Nanobody design against a DUF5615 domain-containing protein

An isoleucine on a helix is the landmark of this site on the target, a DUF5615 domain-containing protein from Chloroflexota. It offers a nonpolar surface, with polar side chains and loops nearby. All structures and binding effects described here are computed, and none is measured.

Target sequence: MPTSISFLVDENLPLDVAVALRDAGHDVLYVREGEYRGASDEVLWDLAAIQRRILITRDLDFPLRRSPAPAGVILLRVPDTYRRSQIGEVVRNLLAAHDLDQMLGAVTVVRPGYTPRARPIKG

Starting nanobody: QVQLQESGGGLVQAGGSLRLSCTYSGQTSSILGLGWFRQAPGKERETVATILAKFPGTQYADAVKGRFTISRDNAKDTVYLEMNSLKPEDTAVYYCASATRTSGGWSWDNWGQGTQVTVSS

Folding the sequences together gives this model.
């Protein structure tokens, strides 16, 4: 199976997140760069699913029952006091320390200073 | 609600190129994405490439990465598949489809009739 992983970055995250992923060689769609600005969580879920992308966002209150689902979901639970560059560093550290293949099919909660916690999308 | 029509298929020698076109009409504002799929005899239909309707995001099956390019022209309601370095394994009926939202998610709801691509060795 190929190990290439593609992402959809929600507009509630700064550009620094998209840059960090792109610097690591990943294909990234960033919502602020397109016509889907202001899209609901349901729309972003569906767009990520159509293209088998991992959806990255700060928060996602949408029930995870829509099908088909994205390739995975990463919830970046960073304090509101973090500057955009610090949020980018959280992503860089995640990529350096963890195998993204383990995040496929899962919702993974990422907090600075904590081990990422993952559970299956269909739980 | 969305009508799709493929064109551009045919017979080509291995190593050759073809460009498929798909025009779509009807309730096109409901389209979230467009895709090319293919089905060889005796095999299941598989995704070849997808493109988002209002965003330049593209995705490719591993077997075609680097050889095929999906693109769209929204002014002409047309999606394209440029196929280069064709191999006999690419022989299939190629289908264009559109993805639309449903109450429980989304699905590839609308399909063209297909166009045959045959790659000879």
């Amino acid at each position: 199976m190929p190990t290439s992983i593609s992402f959809l970055v929600d507009e509630n995250l700064p550009l620094d997140v998209a840059v960090a992923l792109r610097d690591a060689g990943h294909d990234v769609l960033y919502v602020r760069e397109g016509e889907y600005r202001g899209a609901s969580d349901e729309v972003l879920w569906d767009l990520a699913a159509i293209q088998r992308r991992i959806l990255i966002t700060r928060d996602l209150d949408f029930p995870l029952r829509r099908s088909p689902a994205p390739a995975g979901v990463i919830l970046l639970r960073v304090p509101d006091t973090y500057r955009r560059s610090q949020i980018g560093e959280v992503v860089r550290n995640l990529l350096a320390a963890h195998d993204l293949d383990q995040m496929l099919g899962a919702v993974t909660v990422v907090r600075p200073g904590y081990t990422p916690r993952a559970r299956p999308i269909k739980g | 609600q969305v009508q799709l029509q493929e064109s551009g298929g045919g017979l080509v020698q291995a190593g050759g190129s073809l460009r498929l076109s798909c025009t779509y009409s009807g309730q096109t504002s409901s389209i979230l994405g467009l895709g090319w799929f293919r089905q060889a005899p005796g095999k299941e239909r598989e995704t070849v490439a997808t493109i988002l309707a209002k965003f330049p995001g593209t995705q490719y099956a591993d077997a075609v990465k680097g050889r095929f390019t999906i693109s769209r022209d929204n002014a002409k309601d047309t999606v394209y598949l440029e196929m280069n370095s064709l191999k006999p394994e690419d022989t299939a009926v190629y289908y264009c489809a559109s993805a639309t939202r449903t109450s429980g998610g989304w699905s590839w709801d609308n399909w063209g009739q297909g166009t045959q691509v045959t790659v000879s060795s």

Residues are numbered sequentially along each chain, without an antibody numbering scheme. In the starting model, target Ile50 is covered by binder Leu32 from CDR1 and by Ala99, Trp106 and Trp108 from CDR3. CDR2 lies across target Tyr36, Leu47 and Gln51. The CDR3 backbone hydrogen-bonds to target Arg66 and Ser67, while binder Arg101 forms salt bridges with target Glu42 and Asp46. Each mutant carries swaps in the binder and is compared with the parent, the best design up to that point.

The predicted interaction of the Leu52Trp/Gly105Phe mutant is far weaker than the parent's. In the parent, Leu52 rests against target Leu47 and Gln51, and the Gly105 backbone hydrogen-bonds to target Arg66. The mutant cannot be placed reliably on the target. Crowding by the large rings is plausible, but neither swap can be blamed individually.

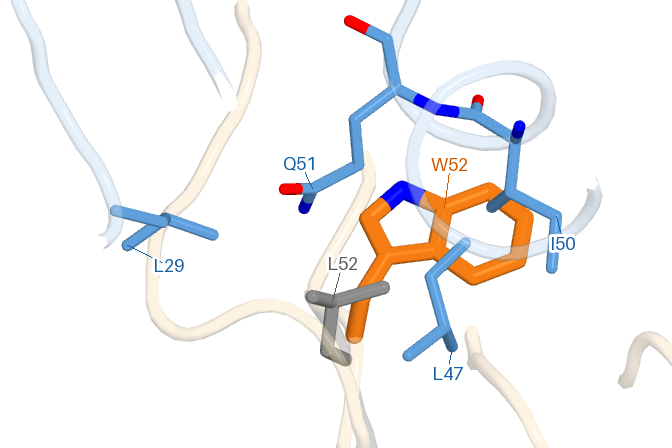
Leu52Trp laid onto the parent's pose, with the old side chain in gray, the new one in orange, and target Leu29, Leu47, Ile50 and Gln51 in blue. These views use one predicted model apiece and draw its polar contacts as dashes; the text follows the consensus of the predictions, so the two can differ.

The Ala53Tyr/Phe55Gly mutant is predicted to bind better, and it becomes the parent. Removing the Phe55 ring gives up packing against target Leu29, Gly34 and Tyr36, but binder Leu52 now meets Tyr36, and the backbone of binder Lys54 hydrogen-bonds to it. Position 53 only grazes that tyrosine before and after. A flexible glycine may let CDR2 settle more comfortably, although this mutant does not separate the two swaps.

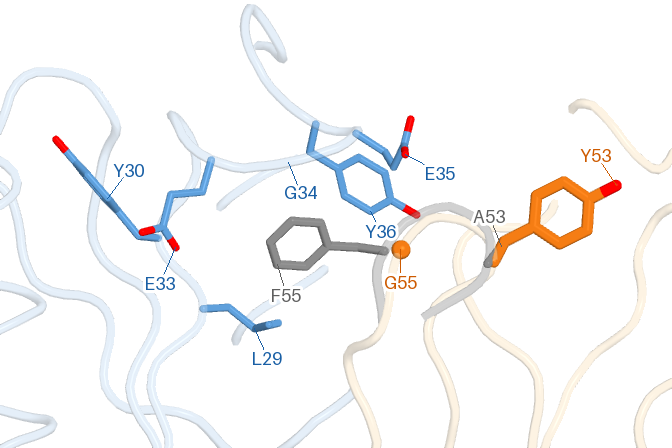
Ala53Tyr/Phe55Gly with target Leu29, Tyr30 and Glu33 through Tyr36.

Grafting Thr102Ser onto the parent leaves its modelled grip about the same. Both residues make only marginal contact with target Arg66, so the lost methyl group appears to do little. Binder Leu32 picks up contact with target Asp46, to no clear benefit, and the parent keeps its threonine.

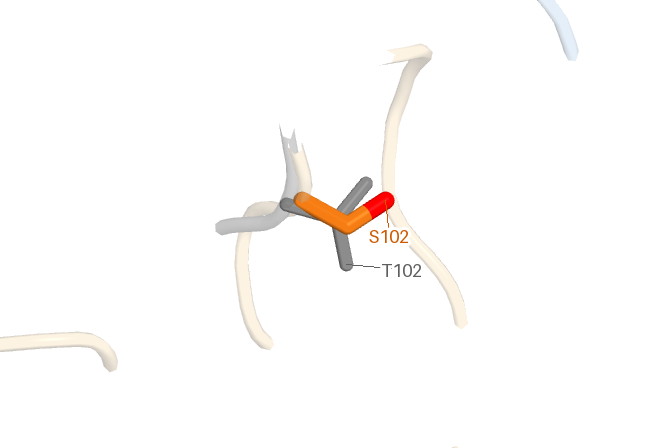
Thr102Ser, with no target residue close enough to be drawn.

With Thr50Ala, the computed interaction loses a great deal of strength. Binder Thr50 hydrogen-bonds to target Gln51 in the starting design, but in this parent it merely brushes Ile50 and Gln51, and alanine brushes only Gln51. A backbone hydrogen bond to Gln51 shifts from binder Gly57 to Thr58, and contacts appear at target Asp46 and Arg66. These changes do not explain so large a loss. The threonine may help hold CDR2 in shape.

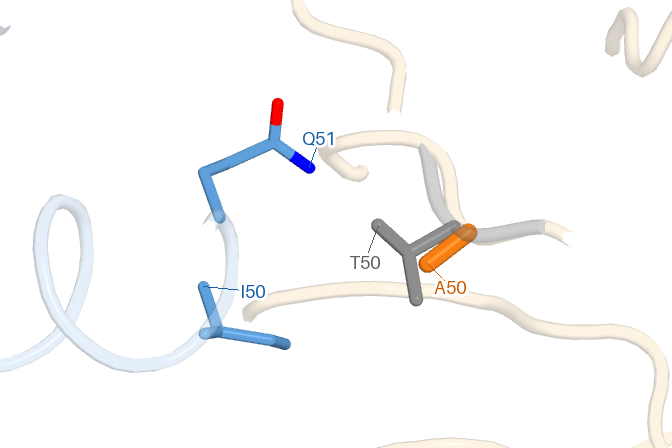
Binder Thr50Ala beside target Ile50 and Gln51.

The Lys54Asn mutant is predicted to bind far worse. Lys54 lies against target Glu35 and Tyr36, with a backbone hydrogen bond to the latter, while the mutant has no dependable binding arrangement. Lysine's long hydrocarbon stem suits an aromatic neighbour, and its charge suits an acidic one. Short, neutral asparagine probably serves neither as well.

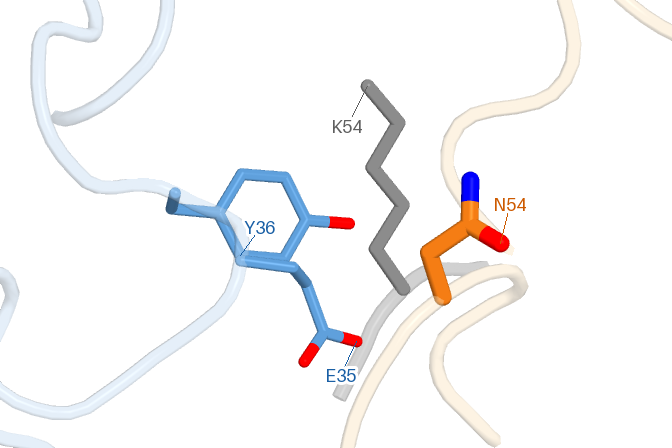
Lys54Asn beside target Glu35 and Tyr36.

Putting Lys54Asp into the parent greatly loosens its predicted grip. The mutant's placement is again too uncertain to read contacts from. Aspartate shortens the side chain that lies on target Tyr36 and would bring negative charge near Glu35. Repulsion may contribute, but the loss with neutral asparagine suggests that it is not the whole cause.

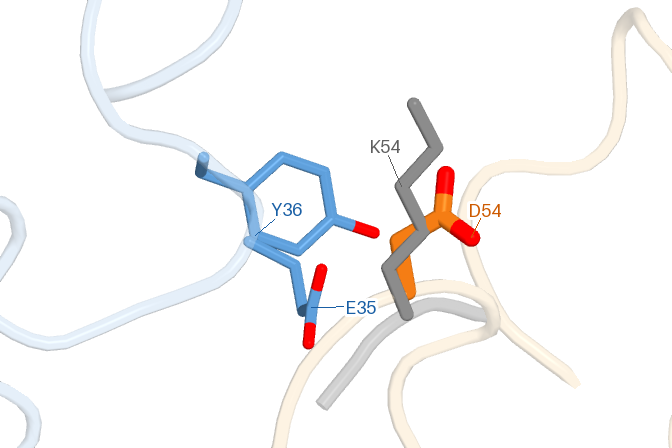
Lys54Asp laid onto the parent's pose, with target Glu35 and Tyr36.

The modelled interaction of Tyr53Leu loses strength against the parent. Either side chain only skims target Tyr36, and the mutant even adds a hydrogen bond from the binder's Gly55 backbone to target Glu35. The contacts leave the preference for tyrosine unexplained, and it cautions against crediting the earlier gain to Gly55 alone.

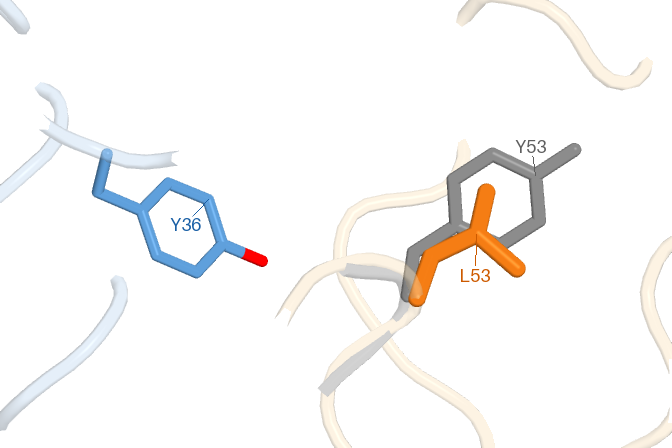
Tyr53Leu beside target Tyr36.

The Gly55Phe/Ala99Gly mutant is expected to bind far worse. It restores a ring where Gly55 just reaches target Glu35, and it removes the Ala99 methyl group that sits against target Ile50. No trustworthy complex emerges. Bulk in CDR2, lost packing and a more flexible CDR3 are all possible causes that this pair cannot distinguish.

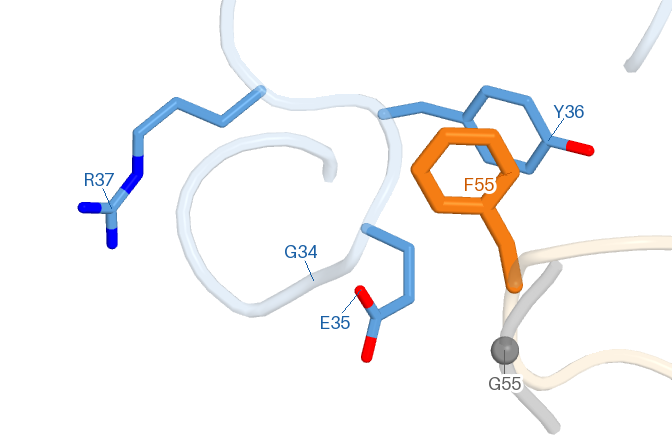
Gly55Phe laid onto the parent's pose, with target Gly34, Glu35, Tyr36 and Arg37.

Grafting Leu32Phe onto the parent improves its predicted grip. The parent's leucine packs against target Ile50 alone, whereas phenylalanine spans Asp46, Leu47 and Ile50, so the broader ring seems to cover this face of the helix more fully. Elsewhere, binder Arg101 meets target Val43, and the backbones of binder Thr58 and Thr102 hydrogen-bond to target Gln51 and Arg66, respectively. Binder Ala99 loses its packing against Ile50. This mutant becomes the parent, carrying Phe32 along with Tyr53 and Gly55.

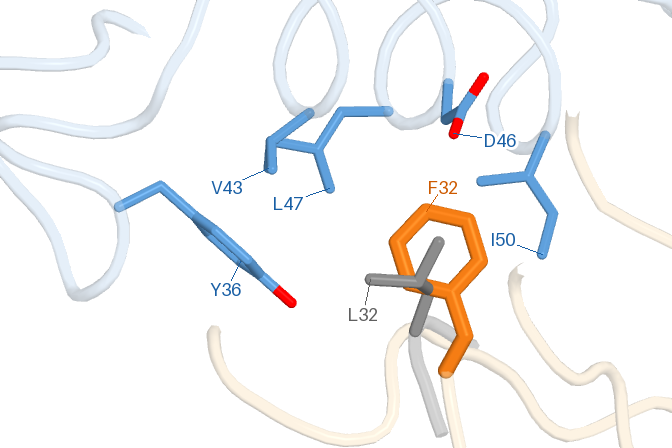
Leu32Phe with target Tyr36, Val43, Asp46, Leu47 and Ile50.

With Gly55His, the computed interaction becomes far weaker. Glycine scarcely contacts target Glu35, while histidine hydrogen-bonds to it and leans on Tyr36. However, binder Lys54 loses its packing against Tyr36, and binder Thr58 loses its backbone bond to target Gln51. A large side chain here appears to make its own contacts at the expense of more valuable ones along the loop.

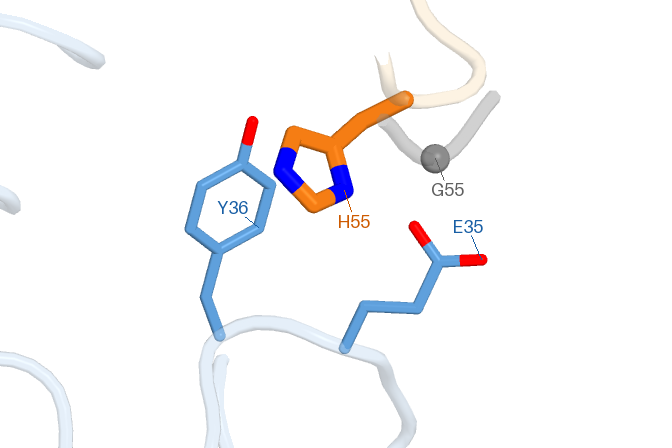
Gly55His beside target Glu35 and Tyr36.

The Lys54Ser/Trp106Tyr mutant is predicted to bind far worse. In the parent, Lys54 rests on target Tyr36, and Trp106 stretches from Asp46, Ala49 and Ile50 on the target helix to Pro68 in a loop. The mutant's position on the target is uncertain. Tyrosine's smaller ring may cover that span poorly, but other short replacements for Lys54 are very costly by themselves, so the effect of Trp106Tyr remains unknown.

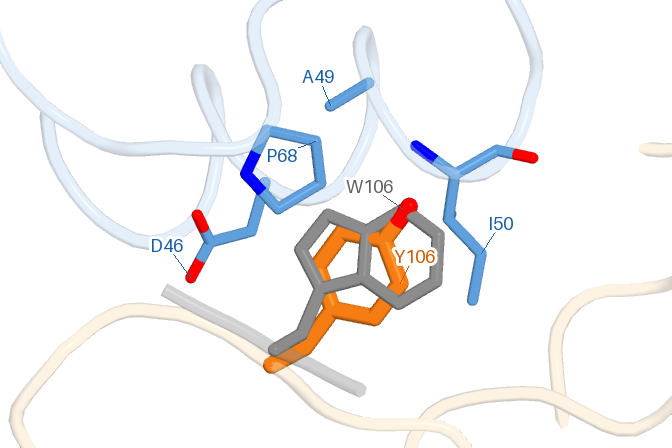
Trp106Tyr with target Asp46, Ala49, Ile50 and Pro68.

Adding Leu52Val/Pro56Arg to the parent loosens its modelled grip. Valine keeps leucine's contacts with target Leu47 and Gln51. Position 56 stays peripheral, with proline grazing target Leu29 and Glu35 and arginine grazing Leu29 and Gln51, while binder Gln59 gains contact with target Arg52. No obvious lost contact accounts for the decline. Valine may fit less snugly, or the loop may miss proline's rigidity.

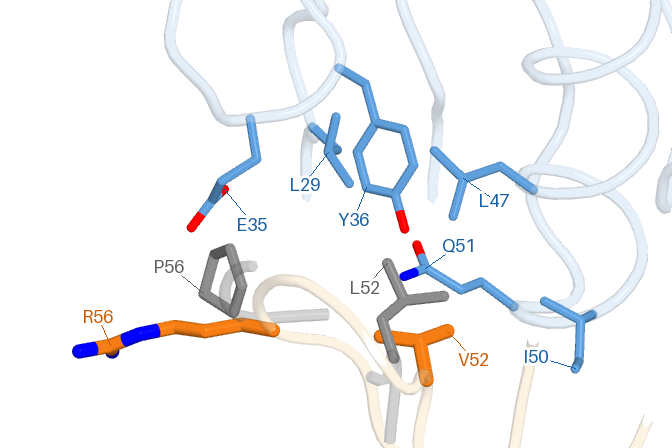
Leu52Val/Pro56Arg with target Leu29, Glu35, Tyr36, Leu47, Ile50 and Gln51.

The predicted interaction of Lys54Phe is weaker than the parent's. Lysine's packing against target Tyr36 gives way to a backbone hydrogen bond, and the new ring does not pack there. The loss is milder than those of asparagine and aspartate, though against a different parent. Nonpolar bulk may be a partial substitute for a long, flexible, positively charged side chain.

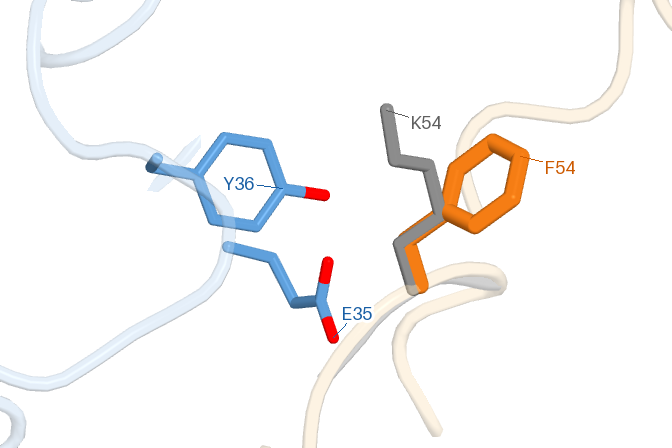
Lys54Phe beside target Glu35 and Tyr36.

The Phe32Arg/Gly105Tyr mutant is expected to bind far worse, and its model offers no reliable contacts. Arginine puts a charge where Phe32 covers target Asp46, Leu47 and Ile50, a largely nonpolar patch despite the aspartate. Tyrosine adds a ring where the Gly105 backbone bonds to target Arg66. Either could be disruptive. Both mutants with an aromatic residue at 105 fare badly, but each carries another swap.

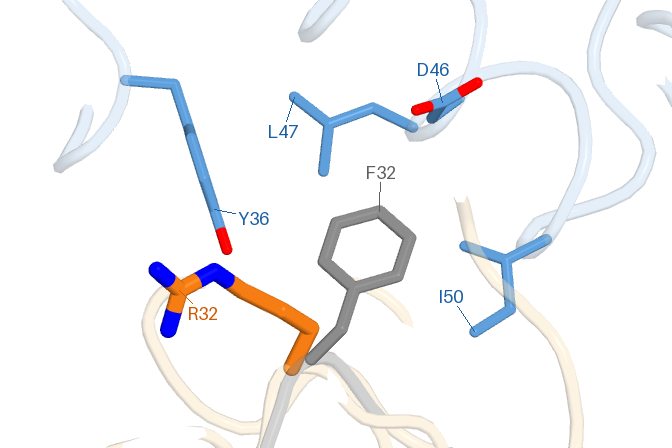
Phe32Arg laid onto the parent's pose, with target Tyr36, Asp46, Leu47 and Ile50.

Grafting Thr102Arg onto the parent leaves its predicted grip essentially unchanged, and the swap is not kept. Both residues hydrogen-bond to target Arg66 through their backbone, and binder Arg101 adds packing against target Asp46. Together with the serine result, this suggests that the side chain at 102 matters little.

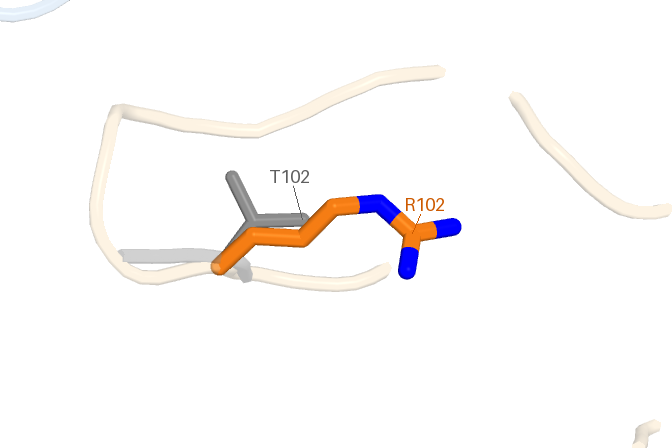
Thr102Arg, with no target residue within drawing distance.

The best design overall is Leu32Phe/Ala53Tyr/Phe55Gly. It is predicted to bind far better than the starting nanobody, and its interface is modelled with confidence.

Final sequence: QVQLQESGGGLVQAGGSLRLSCTYSGQTSSIFGLGWFRQAPGKERETVATILYKGPGTQYADAVKGRFTISRDNAKDTVYLEMNSLKPEDTAVYYCASATRTSGGWSWDNWGQGTQVTVSS

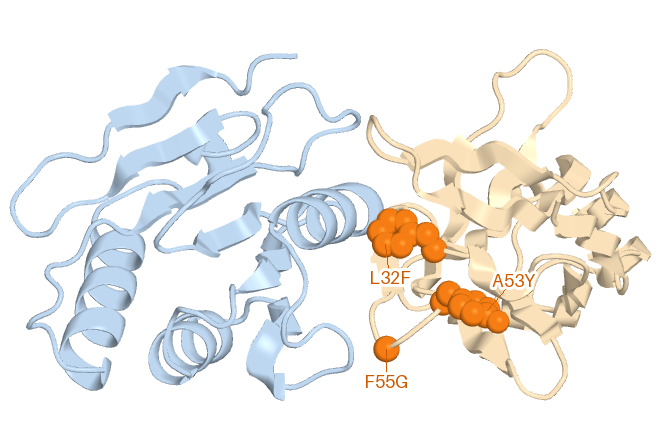
The whole final complex, with the target in pale blue, the binder in pale orange and the side chains that differ from the start as orange spheres.

The predictions favor broad nonpolar cover over target Leu47 and Ile50. Phenylalanine does better than leucine at binder position 32, and Leu52, Trp106 and Trp108 complete the cover, although no single swap tests those residues. Around this core, the favored model has binder Gly57, Thr58 and Gln59 hydrogen-bonding to target Gln51, binder Arg101 pairing with target Asp46, and the backbone of binder residues 102 to 105 holding target Arg66 and Ser67. Position 102 tolerates both a small polar side chain and a long charged one.

In CDR2, the predictions favor lysine at 54 against target Tyr36 and glycine at 55, along with Thr50 and Tyr53 despite their sparse contacts. They argue against short polar, acidic or aromatic replacements for Lys54, bulk at 55, alanine at 50 and leucine at 53. With less certainty, because the evidence comes from paired swaps, they also disfavor a charge at 32 and large rings at 52 or 105.